Designing a minibinder against a Lacticaseibacillus cysteine desulfurase

The target is a Lacticaseibacillus protein listed as a cysteine desulfurase, possibly just one domain of it.

Target sequence: MALTETVKVLGDSKTYKLSPNVKRYTLMDTGFMRTKNGGFQMERALDPNSPFTSANKLRITVSKDLDKFSMSVTTANGLRAVDIFKSDKTAANVEQYNYVLENLLERQVLAVVD

Starting binder, 93 residues: SYNMLMALKERTIDKIEAKEAKIASPGISPEEARRYIKEIIDIQEAFLEVLDNVLADPDFLRTLESEEELEEIADTHERFEDYYNFLMVIYNN

The site combines the target's strand residues E43, K57, R59, S72 and T74 with its loop residues M1 to L3 and N77 to R80. The binder meets it with helices 1 and 4. All structures and binding effects here come from computation, and none has been measured. Each trial makes substitutions in the reference, the best design so far, and is compared with it.

1. Is Y83→E deleterious to binding? The binder's Y83, on helix 4, rests against the target's N77 and L79. Prediction: Yes, deleterious. Glutamate reaches the same residues, but a charged group is probably a poorer cover for leucine than an aromatic ring. The starting design remains the reference.

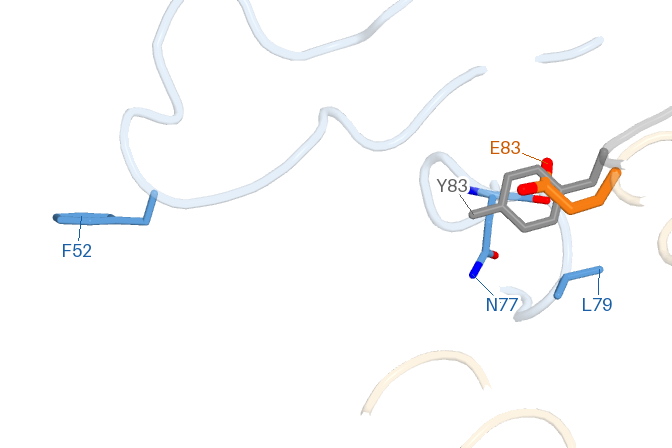
Y83→E near the target's F52, N77 and L79, with the old side chain gray, the new one orange and target residues blue. In every panel, a dashed line is a polar contact in that particular model; the text counts only contacts that most of the models share.

2. Would you expect I13→F + E71→M to loosen the binder's hold? I13, on helix 1, lies against the target's L79 and R80; E71, on helix 4, against target A2. Prediction: Yes, it loosens, and the pair is dropped. F13 keeps both partners, but M71 only grazes A2. Binder R79 gains contact with target L79, yet hydrogen bonds from binder D75 to target M1 and binder R79 to target S72 disappear. Either substitution could be responsible.

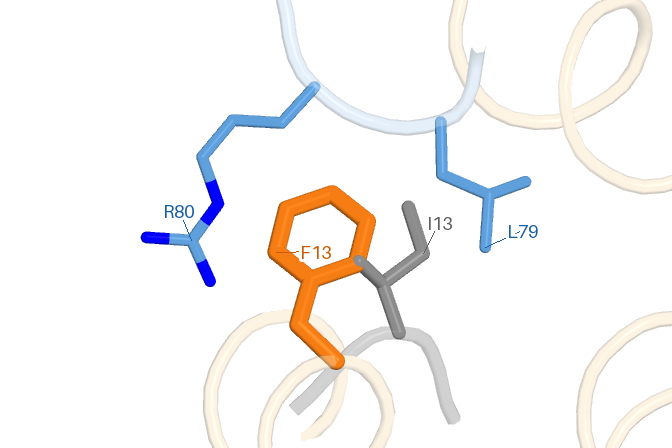
I13→F beside the target's L79 and R80.

3. How would you characterise the impact of L48→I + E72→D on the bound state? Neither binder position, on helices 2 and 4 respectively, touches the target steadily. Prediction: The bound state is stabilised, and this becomes the reference. The new residues make no steady contact either, and binder I16 eases off target L79, so the contacts leave the gain unexplained.

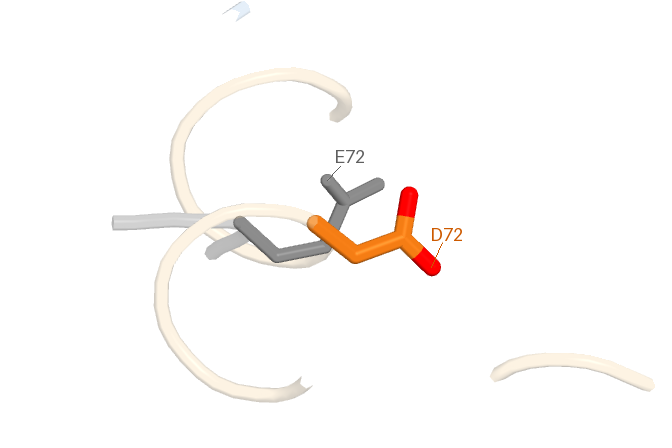
E72→D, with no target residue near enough to draw.

4. Does D82→F make this a weaker binder? D82, on helix 4, forms a salt bridge with the target's R59. Prediction: Yes, much weaker, so it is set aside. The ring only brushes target E43 and R59, and although binder I16 regains target L79, binder E71 leaves target A2. This charged patch seems to offer a nonpolar ring little in exchange for the bridge.

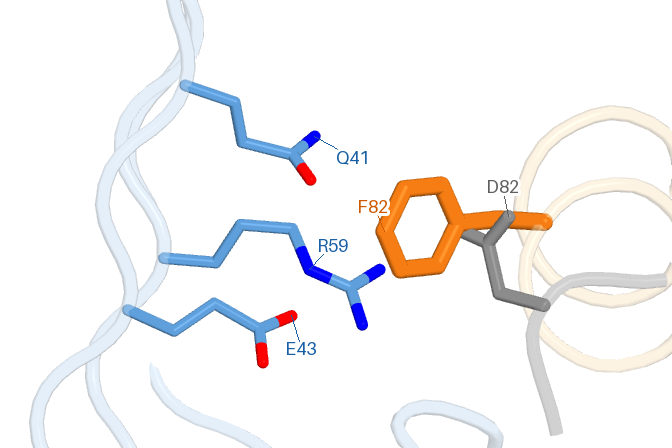
D82→F near the target's Q41, E43 and R59.

5. Is D82→K deleterious to binding? The same aspartate, paired with target R59, now changes charge. Prediction: No, it is advantageous, and the reference takes K82. Lysine bridges to target E43, despite the like charge of R59 nearby. Binder E78 takes over the bridge to R59, while binder R79 settles against R59 and binder E17 against target R80. The gain plausibly comes from giving both E43 and R59 an oppositely charged partner.

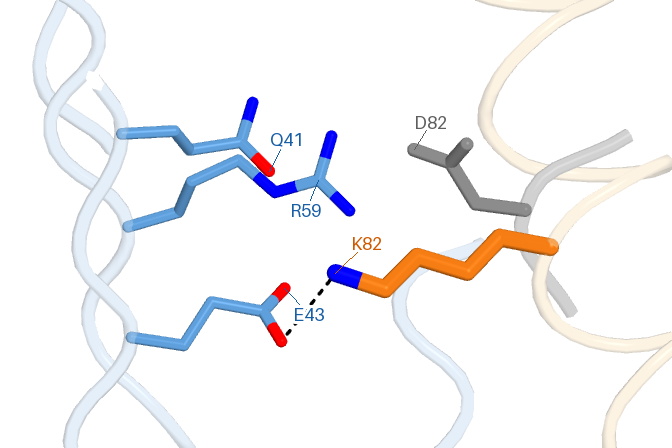
D82→K near the target's Q41, E43 and R59.

6. Would you expect K9→R + I16→V to loosen the hold? On helix 1, K9 has no steady target contact and I16 just skims the target's N77 and L79. Prediction: No, the hold is about the same, and the reference stands. The replacements behave like the originals, as might be expected of conservative changes at the interface's edge.

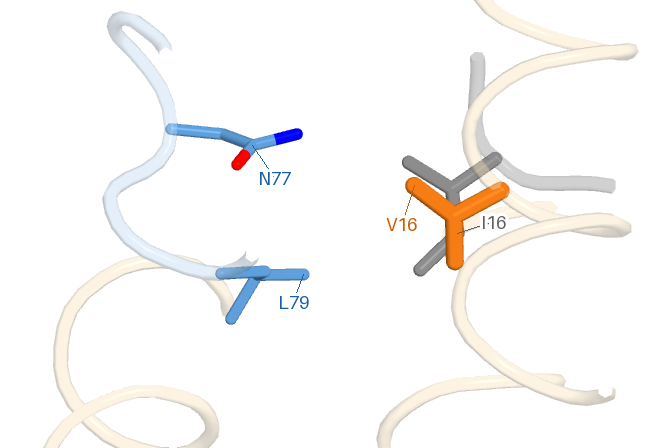
I16→V near the target's N77 and L79.

7. What is the impact of F80→Y + L87→K on the bound state? Both lie on helix 4, where F80 presses on the target's L79 and L87 makes no steady contact. Prediction: It is greatly destabilised, and the pair is discarded. The binder cannot be placed with confidence, so its new contacts are unknown. Adding polarity to a hydrophobic contact or to the binder's own packing could be the cause.

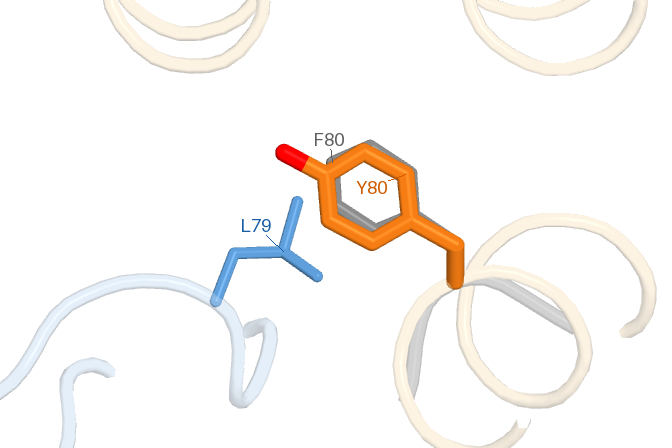
F80→Y beside the target's L79.

8. Does E17→S + Y83→F make this a weaker binder? E17 lies along the target's R80 and forms a salt bridge with it; Y83 covers target N77 and L79. Prediction: Yes, weaker, and neither is kept. F83 preserves the packing, whereas the short, neutral S17 hardly reaches R80, and binder E71 slips off target A2. The lost bridge is the likelier cause, though the tyrosine hydroxyl may also matter.

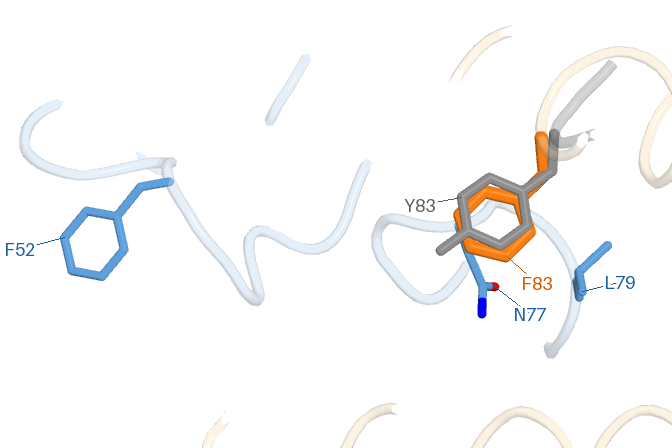
Y83→F near the target's F52, N77 and L79.

9. Is D75→G deleterious to binding? D75, on helix 4, sits against the target's M1 and hydrogen-bonds to its backbone. Prediction: Yes, severely, so D75 stays. No reliable bound arrangement emerges. Glycine has no side chain to hold M1 and tends to destabilise helices, and either effect could contribute.

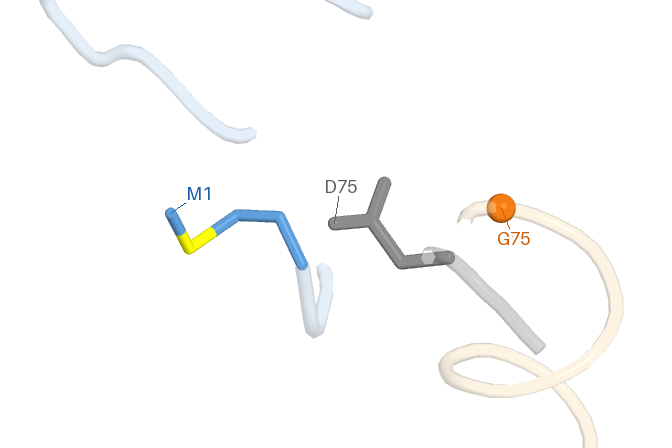
D75→G beside the target's M1.

10. Would you expect D75→A + K82→Q to loosen the hold? D75 engages the target's M1, and K82 pairs with target E43. Prediction: Yes, it loosens greatly; the reference is unchanged. A75 scarcely meets M1, and Q82 hydrogen-bonds to target R59 in place of the E43 bridge. Binder E78 and R79 lose their grip on R59, and binder E71 leaves target A2. With two regions disturbed, the blame cannot be apportioned.

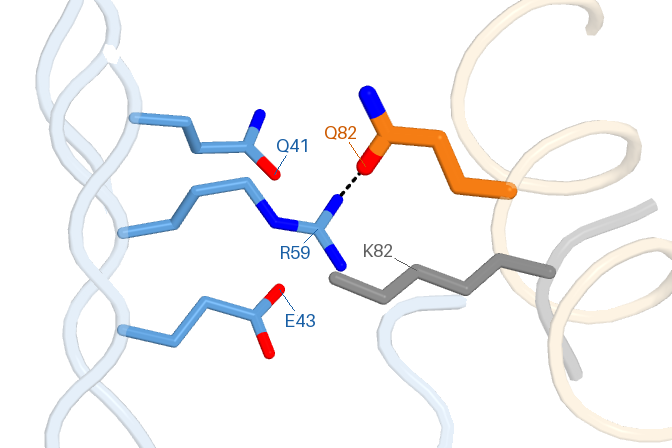
K82→Q near the target's Q41, E43 and R59.

11. How would you characterise the effect of E71→W + K82→E on the bound state? E71 contacts the target's A2, while K82 bridges to target E43. Prediction: It is strongly destabilised, and both are dropped. Tryptophan makes only glancing contact with A2. E82 bridges to target R59, but the E43 bridge goes, as do binder E78's bridge and binder R79's packing with R59. Undoing that network may be costly, as may the bulky ring.

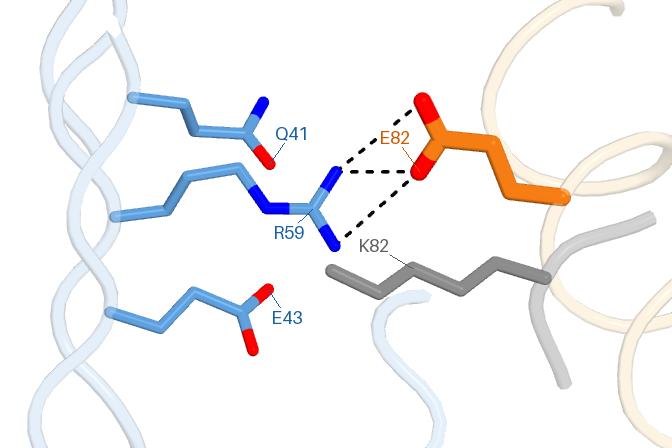
K82→E near the target's Q41, E43 and R59.

12. Does D75→N + R79→L make this a weaker binder? D75 holds the target's M1. Binder R79, on helix 4, lies against target R59 and hydrogen-bonds to target S72 and the backbone of target G78. Prediction: Yes, far weaker, so neither is retained. N75 keeps the M1 contacts, but leucine cannot make arginine's hydrogen bonds. Binder E78 loses its bridge, though K82 gains a bond to target Q41. This points toward the arginine, without clearing the loss of charge at 75.

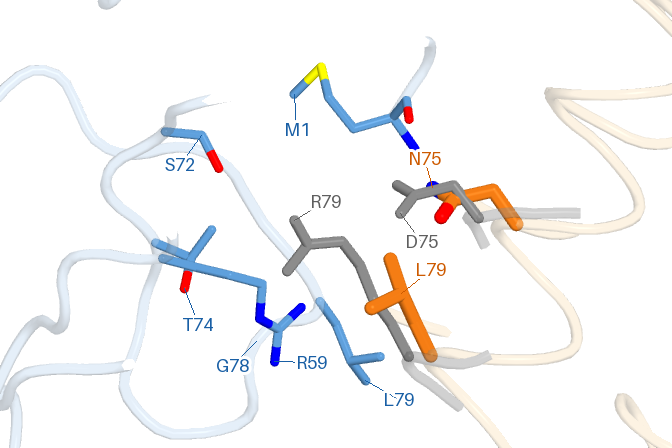
R79→L and D75→N with the target's M1, R59, S72, T74, G78 and L79.

13. Is A18→V + T76→I deleterious to binding? Neither A18, on helix 1, nor T76, on helix 4, has a steady partner on the target. Prediction: No, it is advantageous, and this is the new reference. V18 and I76 also lack steady target contacts. More hydrophobic side chains might firm up the binder's own packing, but that is conjecture.

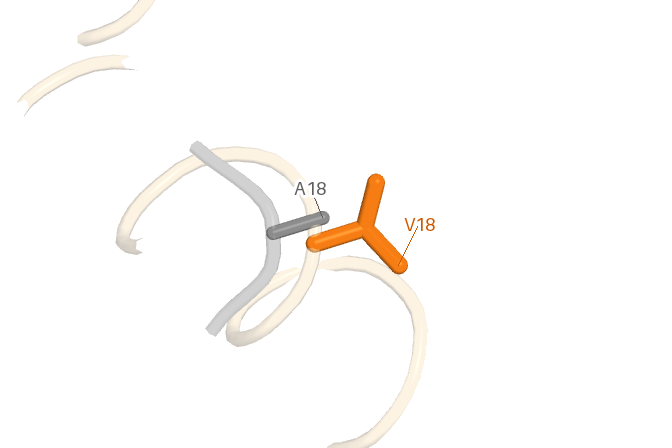
A18→V, with no target residue close enough to show.

14. Would you expect E78→Y + F80→M to loosen the hold? Binder E78 bridges to the target's R59, and binder F80 rests on target L79. Prediction: Yes, it loosens sharply, and the pair is discarded. Methionine still covers L79, but tyrosine finds no steady partner. The reference's contacts from binder E68 to target A2 and binder E71 to the target's L3 backbone also vanish. Losing the bridge is a plausible cause, though methionine may contribute.

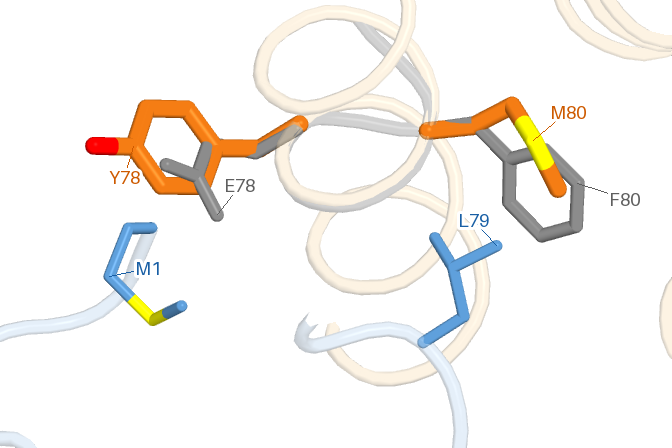
E78→Y and F80→M with the target's M1 and L79, the old binder laid onto the new pose.

15. What does E10→D + R79→K do to the bound state? E10, on helix 1, bridges to the target's R80; binder R79 contacts target R59 and bonds to the target's G78 backbone. Prediction: It is greatly destabilised, so both originals stay. Each replacement keeps its charge but hardly touches its partners. Binder K82 gains a bond to target Q41, while binder E68, E71 and D72 lose contacts with the target's first three residues. Reach and shape appear to matter at one position or both.

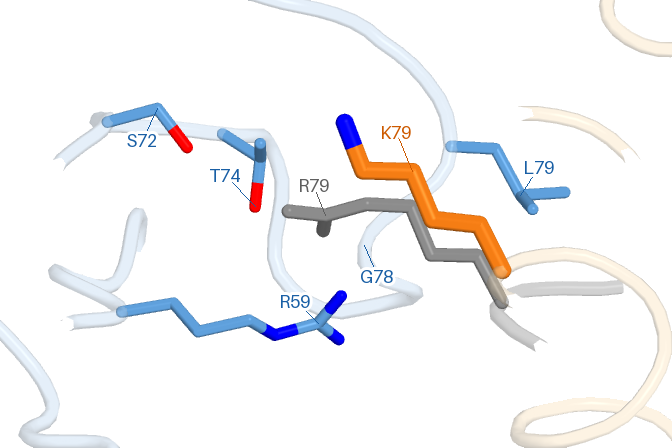
R79→K near the target's R59, S72, T74, G78 and L79.

16. Does E10→K + I16→V make this a weaker binder? E10 pairs with the target's R80, and I16 skims target N77 and L79. Prediction: Yes, much weaker; the reference stands. K10 has no steady contact, V16 grazes only N77, and binder E71 loses its bond to target L3. Since I16→V was tolerated in trial 6, the charge reversal facing R80 is the likely cause.

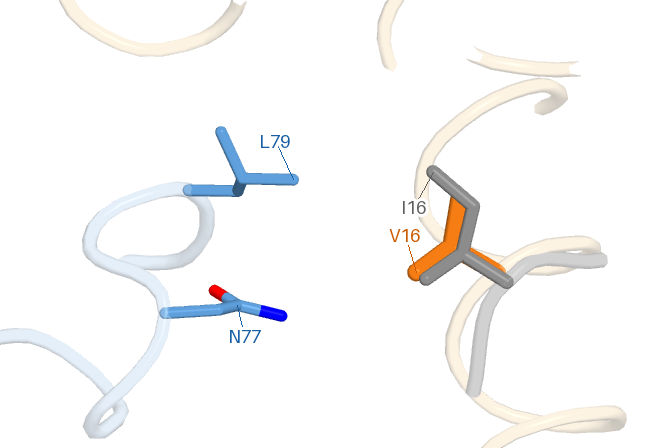
I16→V beside the target's N77 and L79.

17. Is D72→W deleterious to binding? In the current reference, binder D72 hydrogen-bonds to the backbone of the target's M1. Prediction: Yes, severely, and D72 stays. Tryptophan lies against target M1 and A2, but that bond is lost, along with binder E71's bond to target L3. Added bulk apparently cannot replace these backbone hydrogen bonds.

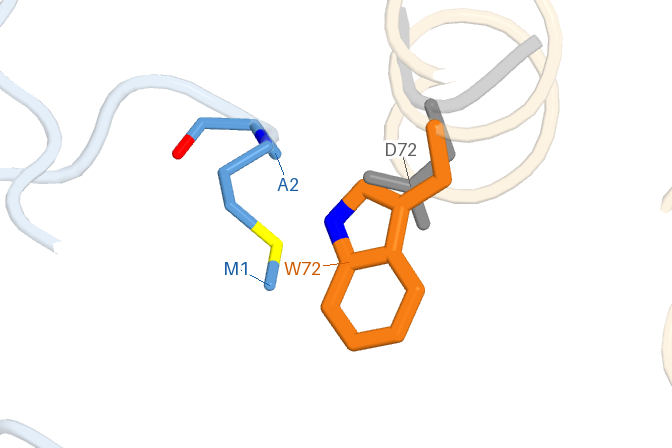
D72→W beside the target's M1 and A2.

18. Would you expect E68→M to loosen the hold? E68, on helix 4, leans on the target's A2. Prediction: No, the hold is essentially unchanged, and the reference is kept. Methionine makes the same contact, suggesting that this position needs no charge.

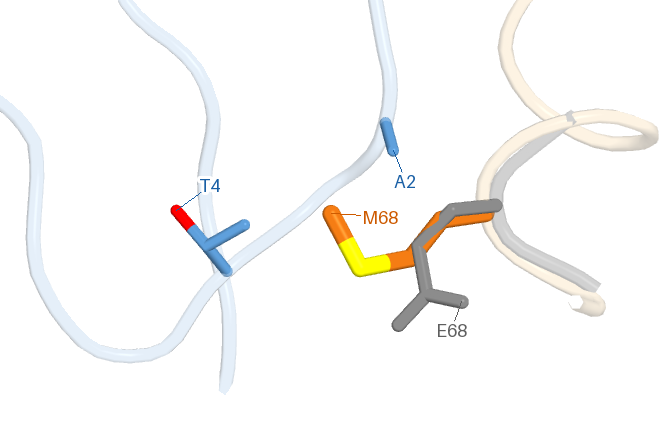
E68→M near the target's A2 and T4.

The best design is that of trial 13, carrying A18→V + L48→I + E72→D + T76→I + D82→K. It is predicted to bind far better than the start, with a confidently modelled interface.

Final sequence: SYNMLMALKERTIDKIEVKEAKIASPGISPEEARRYIKEIIDIQEAFIEVLDNVLADPDFLRTLESEEELEDIADIHERFEKYYNFLMVIYNN

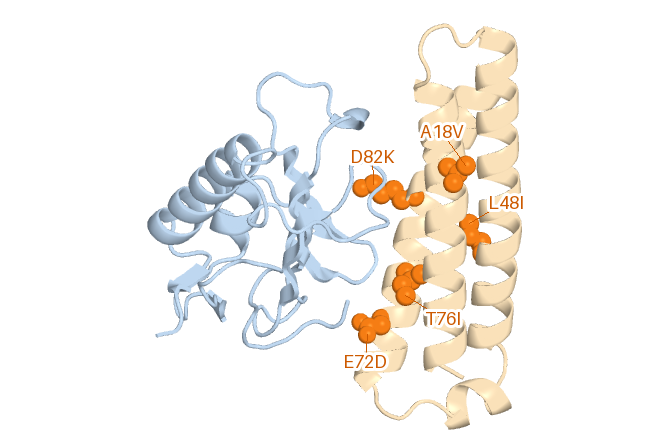
The final complex, target pale blue and binder pale orange, with side chains that differ from the start as orange spheres.

What does this target want from a binder? The predictions favor acidic binder residues E10, D14 and E17 around target R80, and hydrophobic I13, F80 and Y83 over target L79, although D14 and the binder's E20, which bonds to target N77, were never varied. At the target's N terminus, they favor backbone hydrogen bonds from binder E71, D72 and D75. Across the strands, they favor binder K82 for target E43 and binder E78 for target R59, with binder R79 reaching the target's G78 backbone.

Substitutions that fare poorly alone are glutamate at binder position 83, phenylalanine at 82, glycine at 75 and tryptophan at 72. Paired trials also caution against shortening or reversing the acids facing target R80, or replacing binder R79. Binder positions 9, 16 and 68 look tolerant of the changes tried, and positions without direct target contact can still improve predicted binding.